Side-chain changes in a minibinder against a DUF5071 protein

The target was a DUF5071 domain-containing protein from Paenibacillaceae: MDIKELVPKHKSDFDRINDLKKLSLDQIRPILPDLLEWLQDINWPIAIEVEEILIGFQEELVPHLKNIFNVVDGQWKYFLLYGLIKRLPDEVLVELKEDLERMLYYPTRDEIDEELDDILKKLLQRIM

The starting binder was an 81-residue minibinder: MDEEFRKEVERLIEIAKKNAKNPDFDSEAFIRYLEAFRREVRAKVEDEDLKEKLKIDLVSIIRNFRHRIDPEIGKKPPLFE

The two are predicted to dock like this:
């Protein structure tokens, strides 16, 4: 089975969500980056379901999140910070500390435009 | 006062839906209004849970219309099609 065929194909693809829920974390792991792309707008119908699948991966999300923090897409960062990242446990969040500090103190233009400082301060306070 | 902000976001969502495929709609002017209103929400809404919800909705609408102007932004389909 090609796991990439199970990546949701549109914003309301609940059939693929149901297929993914039947699989183990090991089977889903290769498409974590593709699933994170479905969190670019939390108001997409499937986005909450995708977030529920992703939260189970915990620290395995960290390298992928670091990659996203380097993309010029402040809105994607906004949705991730207020959703998935806020739900990560403190011991996982601490692995993102340097990235959160960079976005707070040395933001790129896309990060300034989205006013990420409010959520970044709250997250950093959890891991001090 | 928080109710007035909630009603305005509801109105803006309806405008977004009606004009999602309207090529004559001034997306840049709409985005400018949305950005200004987002800052009003940040500054003036007192209920923190409502403030967060309204800002999330505004960011989604803004993303939808930015995608129409610059399709390289998040190559997935926009919220309103």
């Amino acid at each position: 089975m090609d796991i990439k065929e199970l990546v949701p194909k549109h914003k309301s693809d609940f059939d693929r969500i149901n297929d993914l829920k039947k699989l183990s974390l090991d089977q889903i792991r290769p498409i974590l980056p593709d699933l994170l792309e479905w969190l670019q707008d939390i108001n997409w119908p499937i986005a909450i379901e995708v977030e529920e699948i992703l939260i189970g991966f915990q620290e395995e999300l960290v390298p992928h999140l670091k990659n996203i923090f380097n993309v010029v897409d402040g809105q994607w960062k906004y949705f991730l910070l207020y959703g998935l990242i806020k739900r990560l446990p403190d011991e996982v969040l601490v692995e993102l500390k340097e990235d959160l500090e960079r976005m707070l103190y040395y933001p790129t233009r896309d990060e300034i435009d989205e006013e990420l400082d409010d959520i970044l301060k709250k997250l950093l306070q959890r891991i001090m | 006062m928080d109710e007035e902000f909630r009603k305005e976001v509801e109105r803006l969502i309806e405008i977004a839906k009606k004009n999602a495929k309207n090529p004559d709609f001034d997306s840049e002017a709409f985005i400018r209004y949305l950005e200004a209103f987002r800052r009003e929400v940040r500054a003036k809404v007192e209920d923190e849970d409502l403030k967060e919800k309204l800002k999330i909705d505004l960011v989604s609408i803004i993303r939808n219309f930015r995608h129409r102007i610059d399709p390289e932004i998040g190559k997935k389909p926009p919220l309103f099609e």

The site on the target was largely helical, with acidic residues, including Asp73, Glu114, Glu115, Asp117 and Asp118, around the aromatic Tyr78, Phe79 and Tyr82. The binder met it with its second and third helices and its tail. Every structure and outcome here came from prediction, and none from experiment. Each variant was built on the working design, the best so far, and compared with it.

We began with tyrosine in place of Arg42, which formed salt bridges from helix two to the target's Glu115, Asp117 and Asp118, and isoleucine in place of Lys75, a tail residue without steady contacts. The binder bearing both was predicted to underperform the working design badly. No reliable complex emerged, perhaps because tyrosine could not offset that cluster of negative charge.

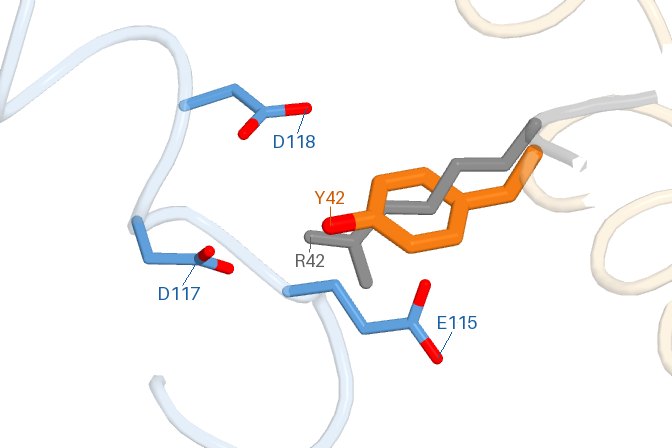
Tyrosine in place of Arg42 near the target's Glu115, Asp117 and Asp118, with the old side chain gray, the new one orange and target residues blue. The close-ups each come from a single predicted structure, whose polar contacts are dashed; the text goes by what most predictions agree on, which may be fewer bonds.

Next came leucine in place of Ile69, in helix three, which had no lasting contact with the target. This variant was no different in predicted binding. Leucine made no steady contact either.

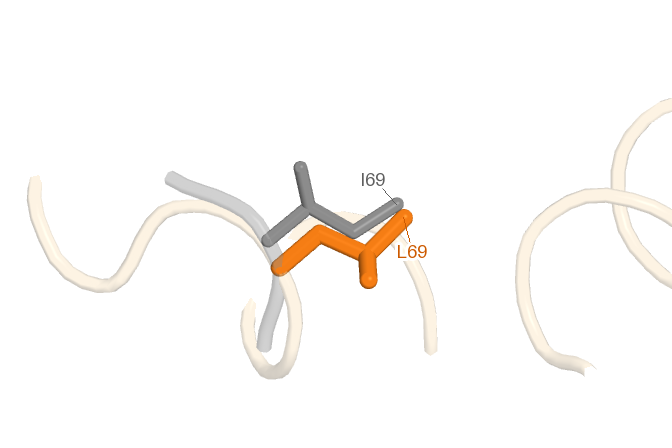
Leucine in place of Ile69, with no target residue close enough to draw.

Arg63, in helix three, hydrogen-bonded to the target's Gln75 and the backbone of Gln40, and paired with its Asp73. Methionine replaced it, while valine replaced Glu81, the tail's partner for the target's Lys11. The modelled hold became far looser. The binder found no dependable position, plausibly because neither greasy side chain could sustain those polar links.

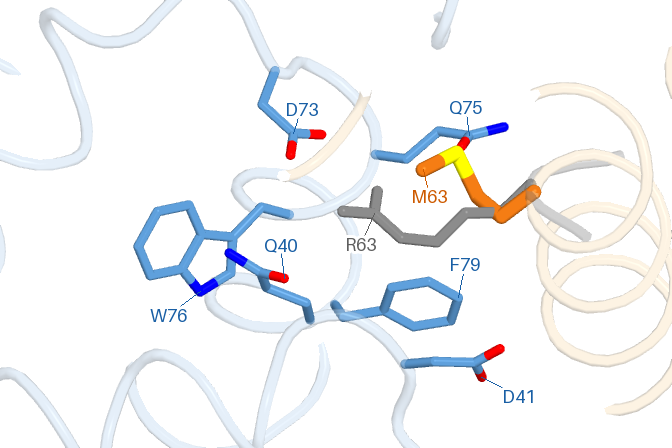
Methionine in place of Arg63, overlaid on the earlier pose, near the target's Gln40, Asp73 and Gln75.

Tyrosine again replaced Arg42 at the acidic cluster, now with lysine in place of Gly74, a loop residue grazing the target's Gln40 and Asp73. The binder ended up with far worse predicted binding. Its placement was again uncertain. The shared loss of Arg42 was the natural suspect, though it was never tested alone.

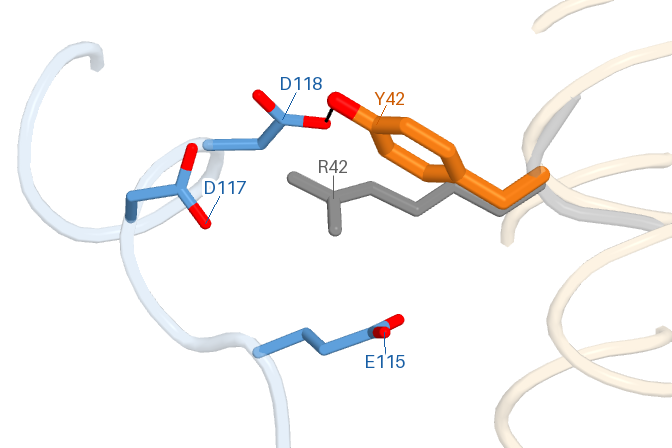
Tyrosine in place of Arg42 beside the target's Glu115, Asp117 and Asp118.

With proline in place of Arg63, the link to the target's Gln40, Asp73 and Gln75, the binder was computed to hold much less firmly. No convincing pose formed. Proline offered none of arginine's polar contacts and may also have distorted the helix.

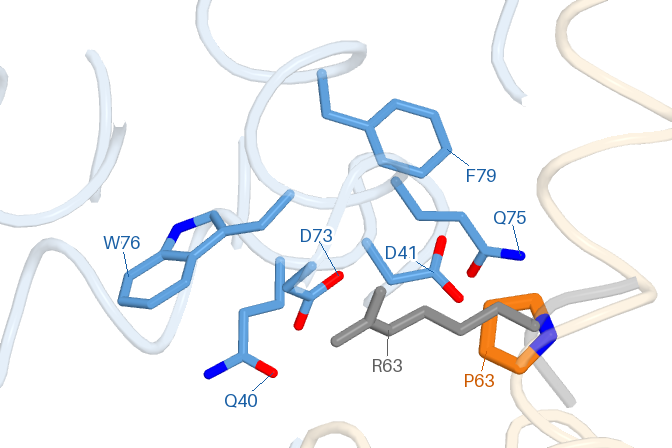
Proline in place of Arg63 near the target's Gln40, Asp73 and Gln75.

The binder bearing alanine in place of that same Arg63 was predicted to fall far below the working design. Alanine only brushed the target's Gln75, and the binder's Lys76 lost contact with the target's Glu37 and Trp38. Since alanine suits helices, the arginine side chain itself seemed to matter.

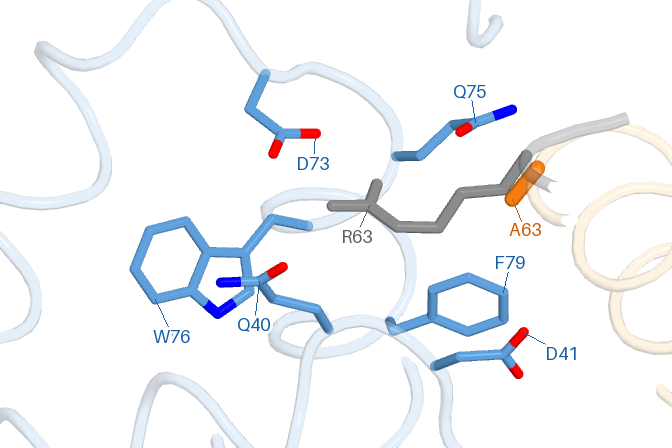
Alanine in place of Arg63 near the target's Gln40, Asp73 and Gln75.

Then asparagine replaced Arg38, which gripped the target's Glu114 from helix two, and aspartate replaced Glu52, which reached its Tyr82 and Lys86 from helix three. This variant was a weaker binder in the prediction. Asn38 made no steady contact, and Asp52 kept the tyrosine but lost the lysine. Both side chains were shorter, and either missing salt bridge could have been responsible.

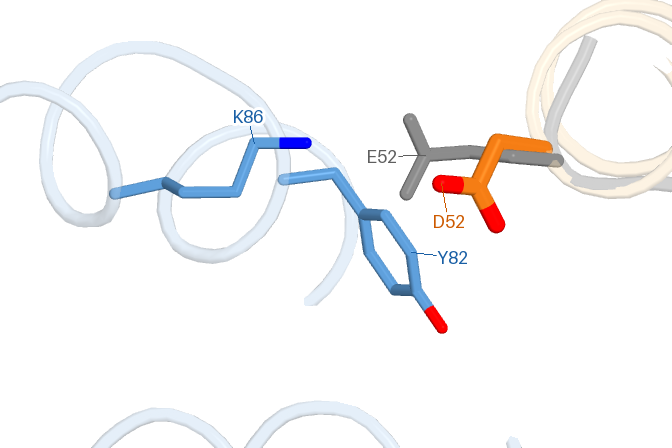
Aspartate in place of Glu52 beside the target's Tyr82 and Lys86.

Farther along helix three, threonine replaced Arg66, a salt-bridge partner of the target's Glu114, and arginine replaced His67, which had no steady partner. The predicted hold grew tighter, and this became the working design. Thr66 just grazed the target's Gln75, and Arg67 found no lasting contact. Elsewhere, the binder's Ile56 settled against the target's Ile42, and Arg63 added a hydrogen bond to its Gln40. The benefit may have been indirect, and neither substitution could claim it alone.

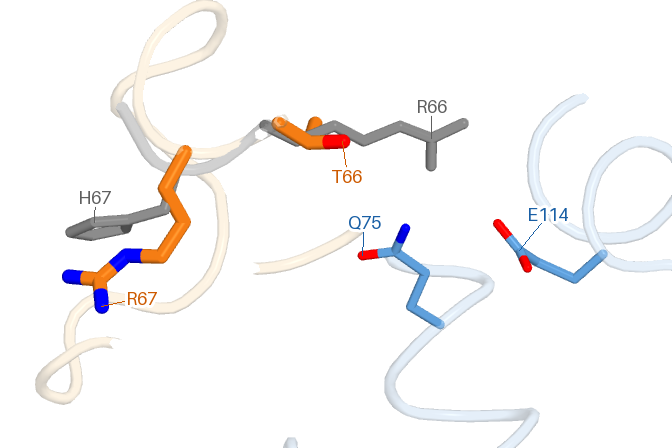
Threonine in place of Arg66 and arginine in place of His67, with the target's Gln75 and Glu114.

As for leucine in place of Ile73, a loop residue without steady target contacts, the binder was expected to bind about as well as before. Leucine merely skimmed the target's Asp73, and the substitution was not kept.

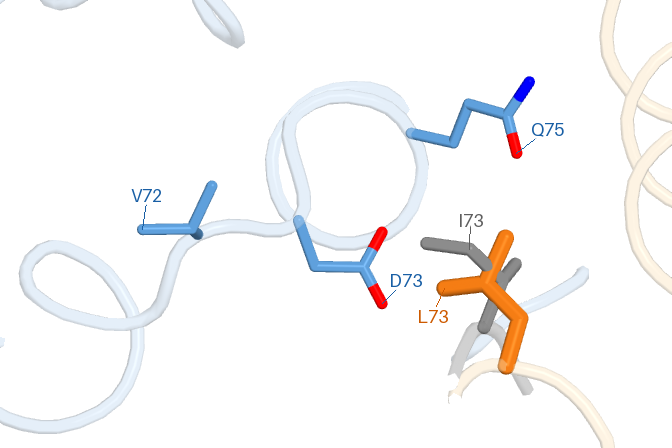
Leucine in place of Ile73 near the target's Val72, Asp73 and Gln75.

Lysine then replaced Glu52, beside the target's Tyr82 and Lys86, and valine replaced Pro77, a tail residue that rested on the target's Trp38 and hydrogen-bonded through its backbone to Trp44. With these, the modelled binder held far less firmly. It had no trustworthy pose. Repulsion from the target's Lys86 or a floppier tail might have explained that.

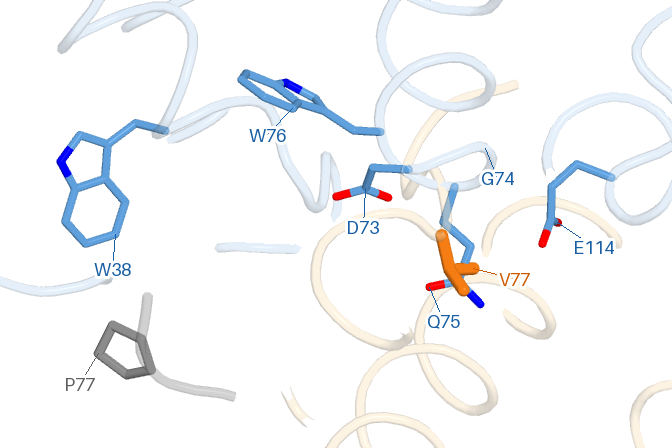
Valine in place of Pro77, overlaid on the earlier pose, with target residues including Trp38 and Trp76.

The binder bearing just methionine in place of Pro77, at those same tryptophans, was predicted to underperform by a wide margin. Methionine lay against the target's Glu37, Trp38, Gln40 and Trp44, but the backbone hydrogen bond vanished. The binder's Lys76 left both tryptophans, and its Pro78 lost a backbone bond to the target's Lys11. Proline's rigid ring had probably helped shape the tail.

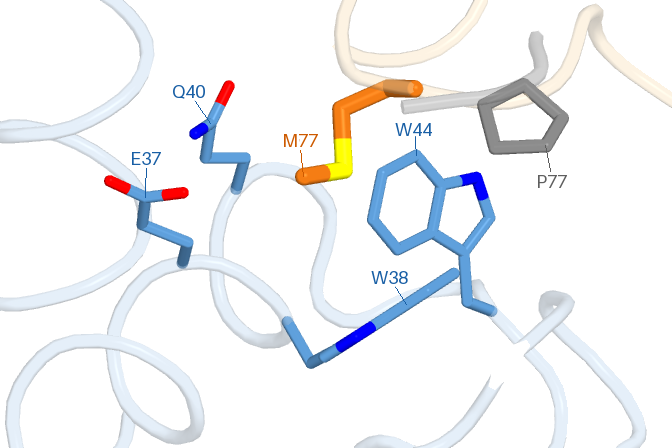
Methionine in place of Pro77 among the target's Glu37, Trp38, Gln40 and Trp44.

Lys55, in helix three, formed a salt bridge with the target's Asp118. The variant with glycine there was a stronger predicted binder and became the working design. Glycine scarcely met the target's Tyr78, the pose shifted, and the binder's Ser60 and Lys76 gave up some contacts. Removing bulk may have let the helix reseat, but the contacts did not explain the gain.

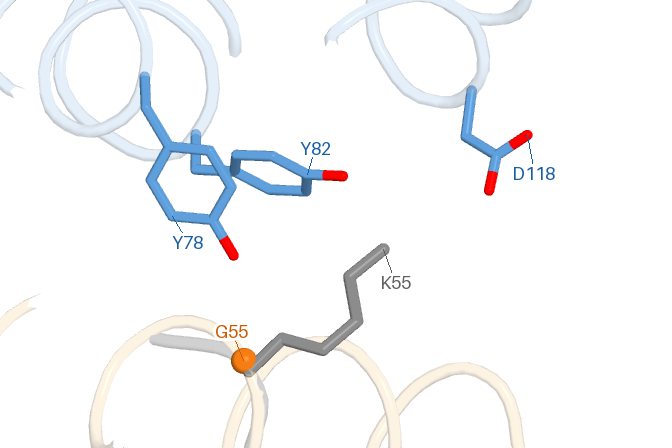
Glycine in place of Lys55 near the target's Tyr78, Tyr82 and Asp118.

Asparagine next replaced Glu48, at the edge of contact between helix three and the target's Lys122, and aspartate replaced Arg63, still tied to the target's Gln40, Asp73 and Gln75. The computed hold was much looser. No credible complex formed. Bringing negative charge toward the target's Asp73 was a likely cause, though both changes could have contributed.

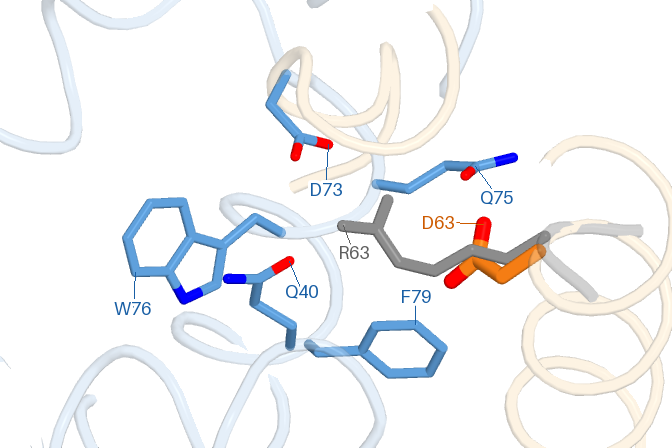
Aspartate in place of Arg63, overlaid on the earlier pose, near the target's Gln40, Asp73 and Gln75.

Then came glycine in place of Met1, at the amino terminus, and arginine in place of Thr66, neither then in steady contact with the target. The binder ended up binding better in the prediction, and both substitutions were carried forward. Gly1 stayed free, while Arg66 regained its salt bridge to the target's Glu114. The pose shifted, the binder's Ser60 recovered a hydrogen bond to the target's Asn43, and its Gly74 backbone bonded to the target's Gln40. The bridge may have helped, but arginine had also left this position in an improved variant, so its value probably depended on context.

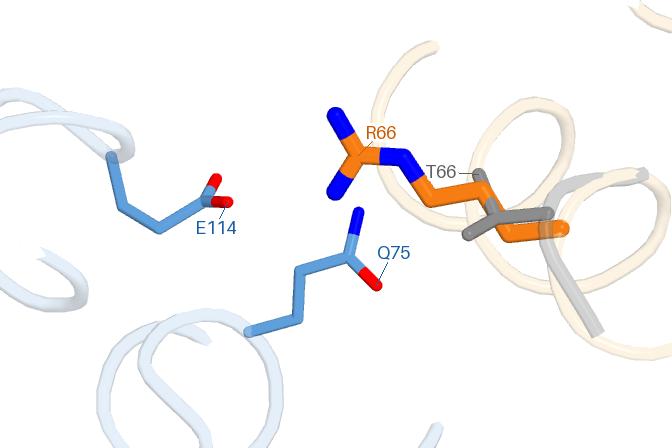
Arginine in place of Thr66 near the target's Gln75 and Glu114.

Aspartate replaced Arg39, which engaged the target's Glu115 and Asp113 backbone from helix two, and arginine replaced Glu48, now paired with the target's Lys122. With both charges reversed, the binder was predicted to hold much less firmly. Asp39 sat close to the like-charged Glu115 of the target, and Arg48 had no steady partner. Repulsion and lost salt bridges probably combined.

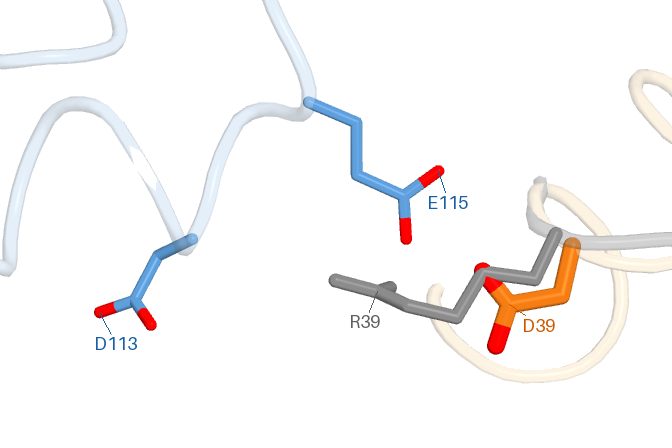
Aspartate in place of Arg39 beside the target's Asp113 and Glu115.

The binder bearing histidine in place of Arg63, the partner of the target's Gln40, Asp73 and Gln75, was modelled as falling far short of the working design. Histidine hydrogen-bonded to the target's Asp41 and Gln75 and touched its Phe79, but missed Gln40 and Asp73. The pose moved, and the binder's Asp57 lost its bond to the target's Asn43. New contacts apparently could not replace arginine's reach and charge.

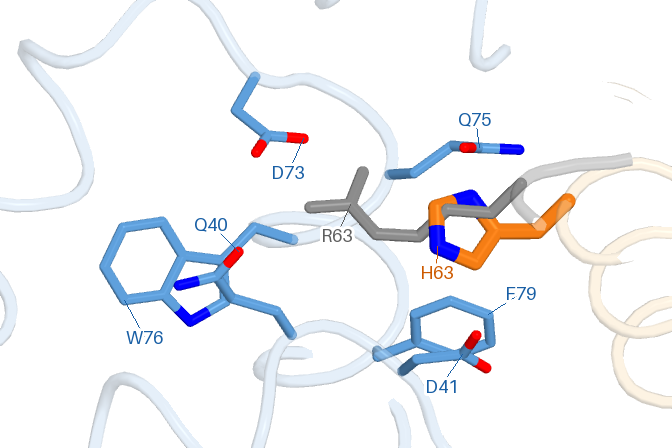
Histidine in place of Arg63, with target residues including Asp41, Gln75 and Phe79.

The variant with glutamate in place of Arg38, which held the target's Glu114 by both side chain and backbone, was a far weaker predicted binder. No reliable pose remained. Losing that grip likely hurt, as it may have with asparagine, and glutamate would have added repulsion.

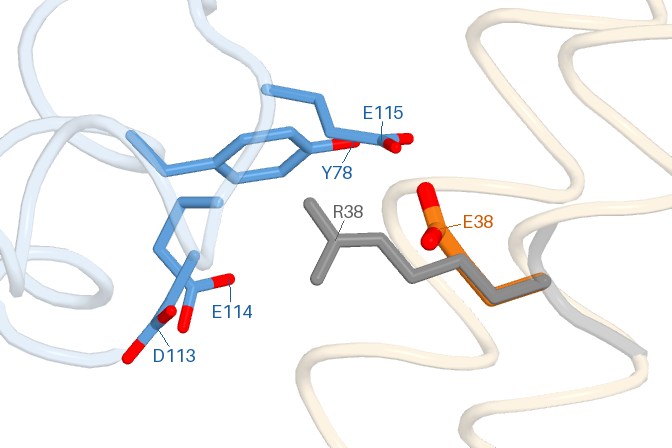
Glutamate in place of Arg38, overlaid on the earlier pose, near the target's Asp113, Glu114 and Glu115.

The best design overall carried glycine in place of Met1 and Lys55, and arginine in place of His67. Its interface was confidently modelled, and its predicted binding was far better than at the start.

Its sequence was: GDEEFRKEVERLIEIAKKNAKNPDFDSEAFIRYLEAFRREVRAKVEDEDLKEKLGIDLVSIIRNFRRRIDPEIGKKPPLFE

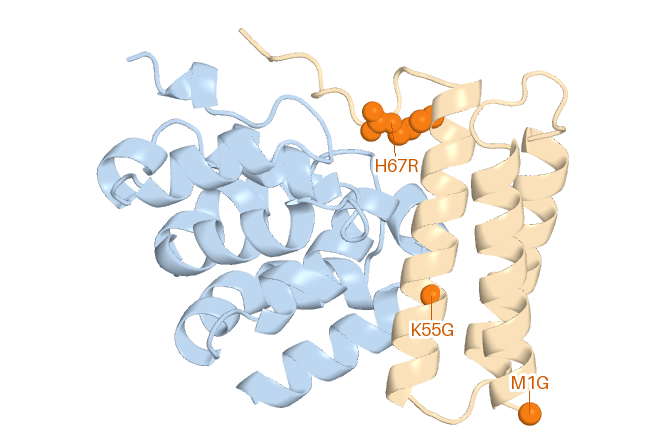
The final complex, with the target pale blue, the binder pale orange and side chains that differ from the start as orange spheres.

What the predictions favored against this target was long, positive side chains facing its acidic residues. On the binder, that meant Arg38, Arg39 and Arg42 against the target's stretch from Asp113 to Asp118, and especially Arg63 against its Gln40, Asp73 and Gln75. The evidence was firmest at 63 and 38, where single substitutions were tested.

The favored design also paired the binder's acidic Glu48 and Glu52 with the target's Lys122 and Lys86. Its hydrophobic Ile56 and Val59 covered the target's Ile42, Tyr78 and Phe79, and its polar Asp57 and Ser60 bonded to the target's Asn43, although these four were never varied. Glycine was preferred to lysine at binder position 55, and proline to methionine at 77. The predictions argued against acidic residues facing the target's acidic patches, shorter or neutral replacements for the key arginines, and the assumption that every salt bridge was worth keeping.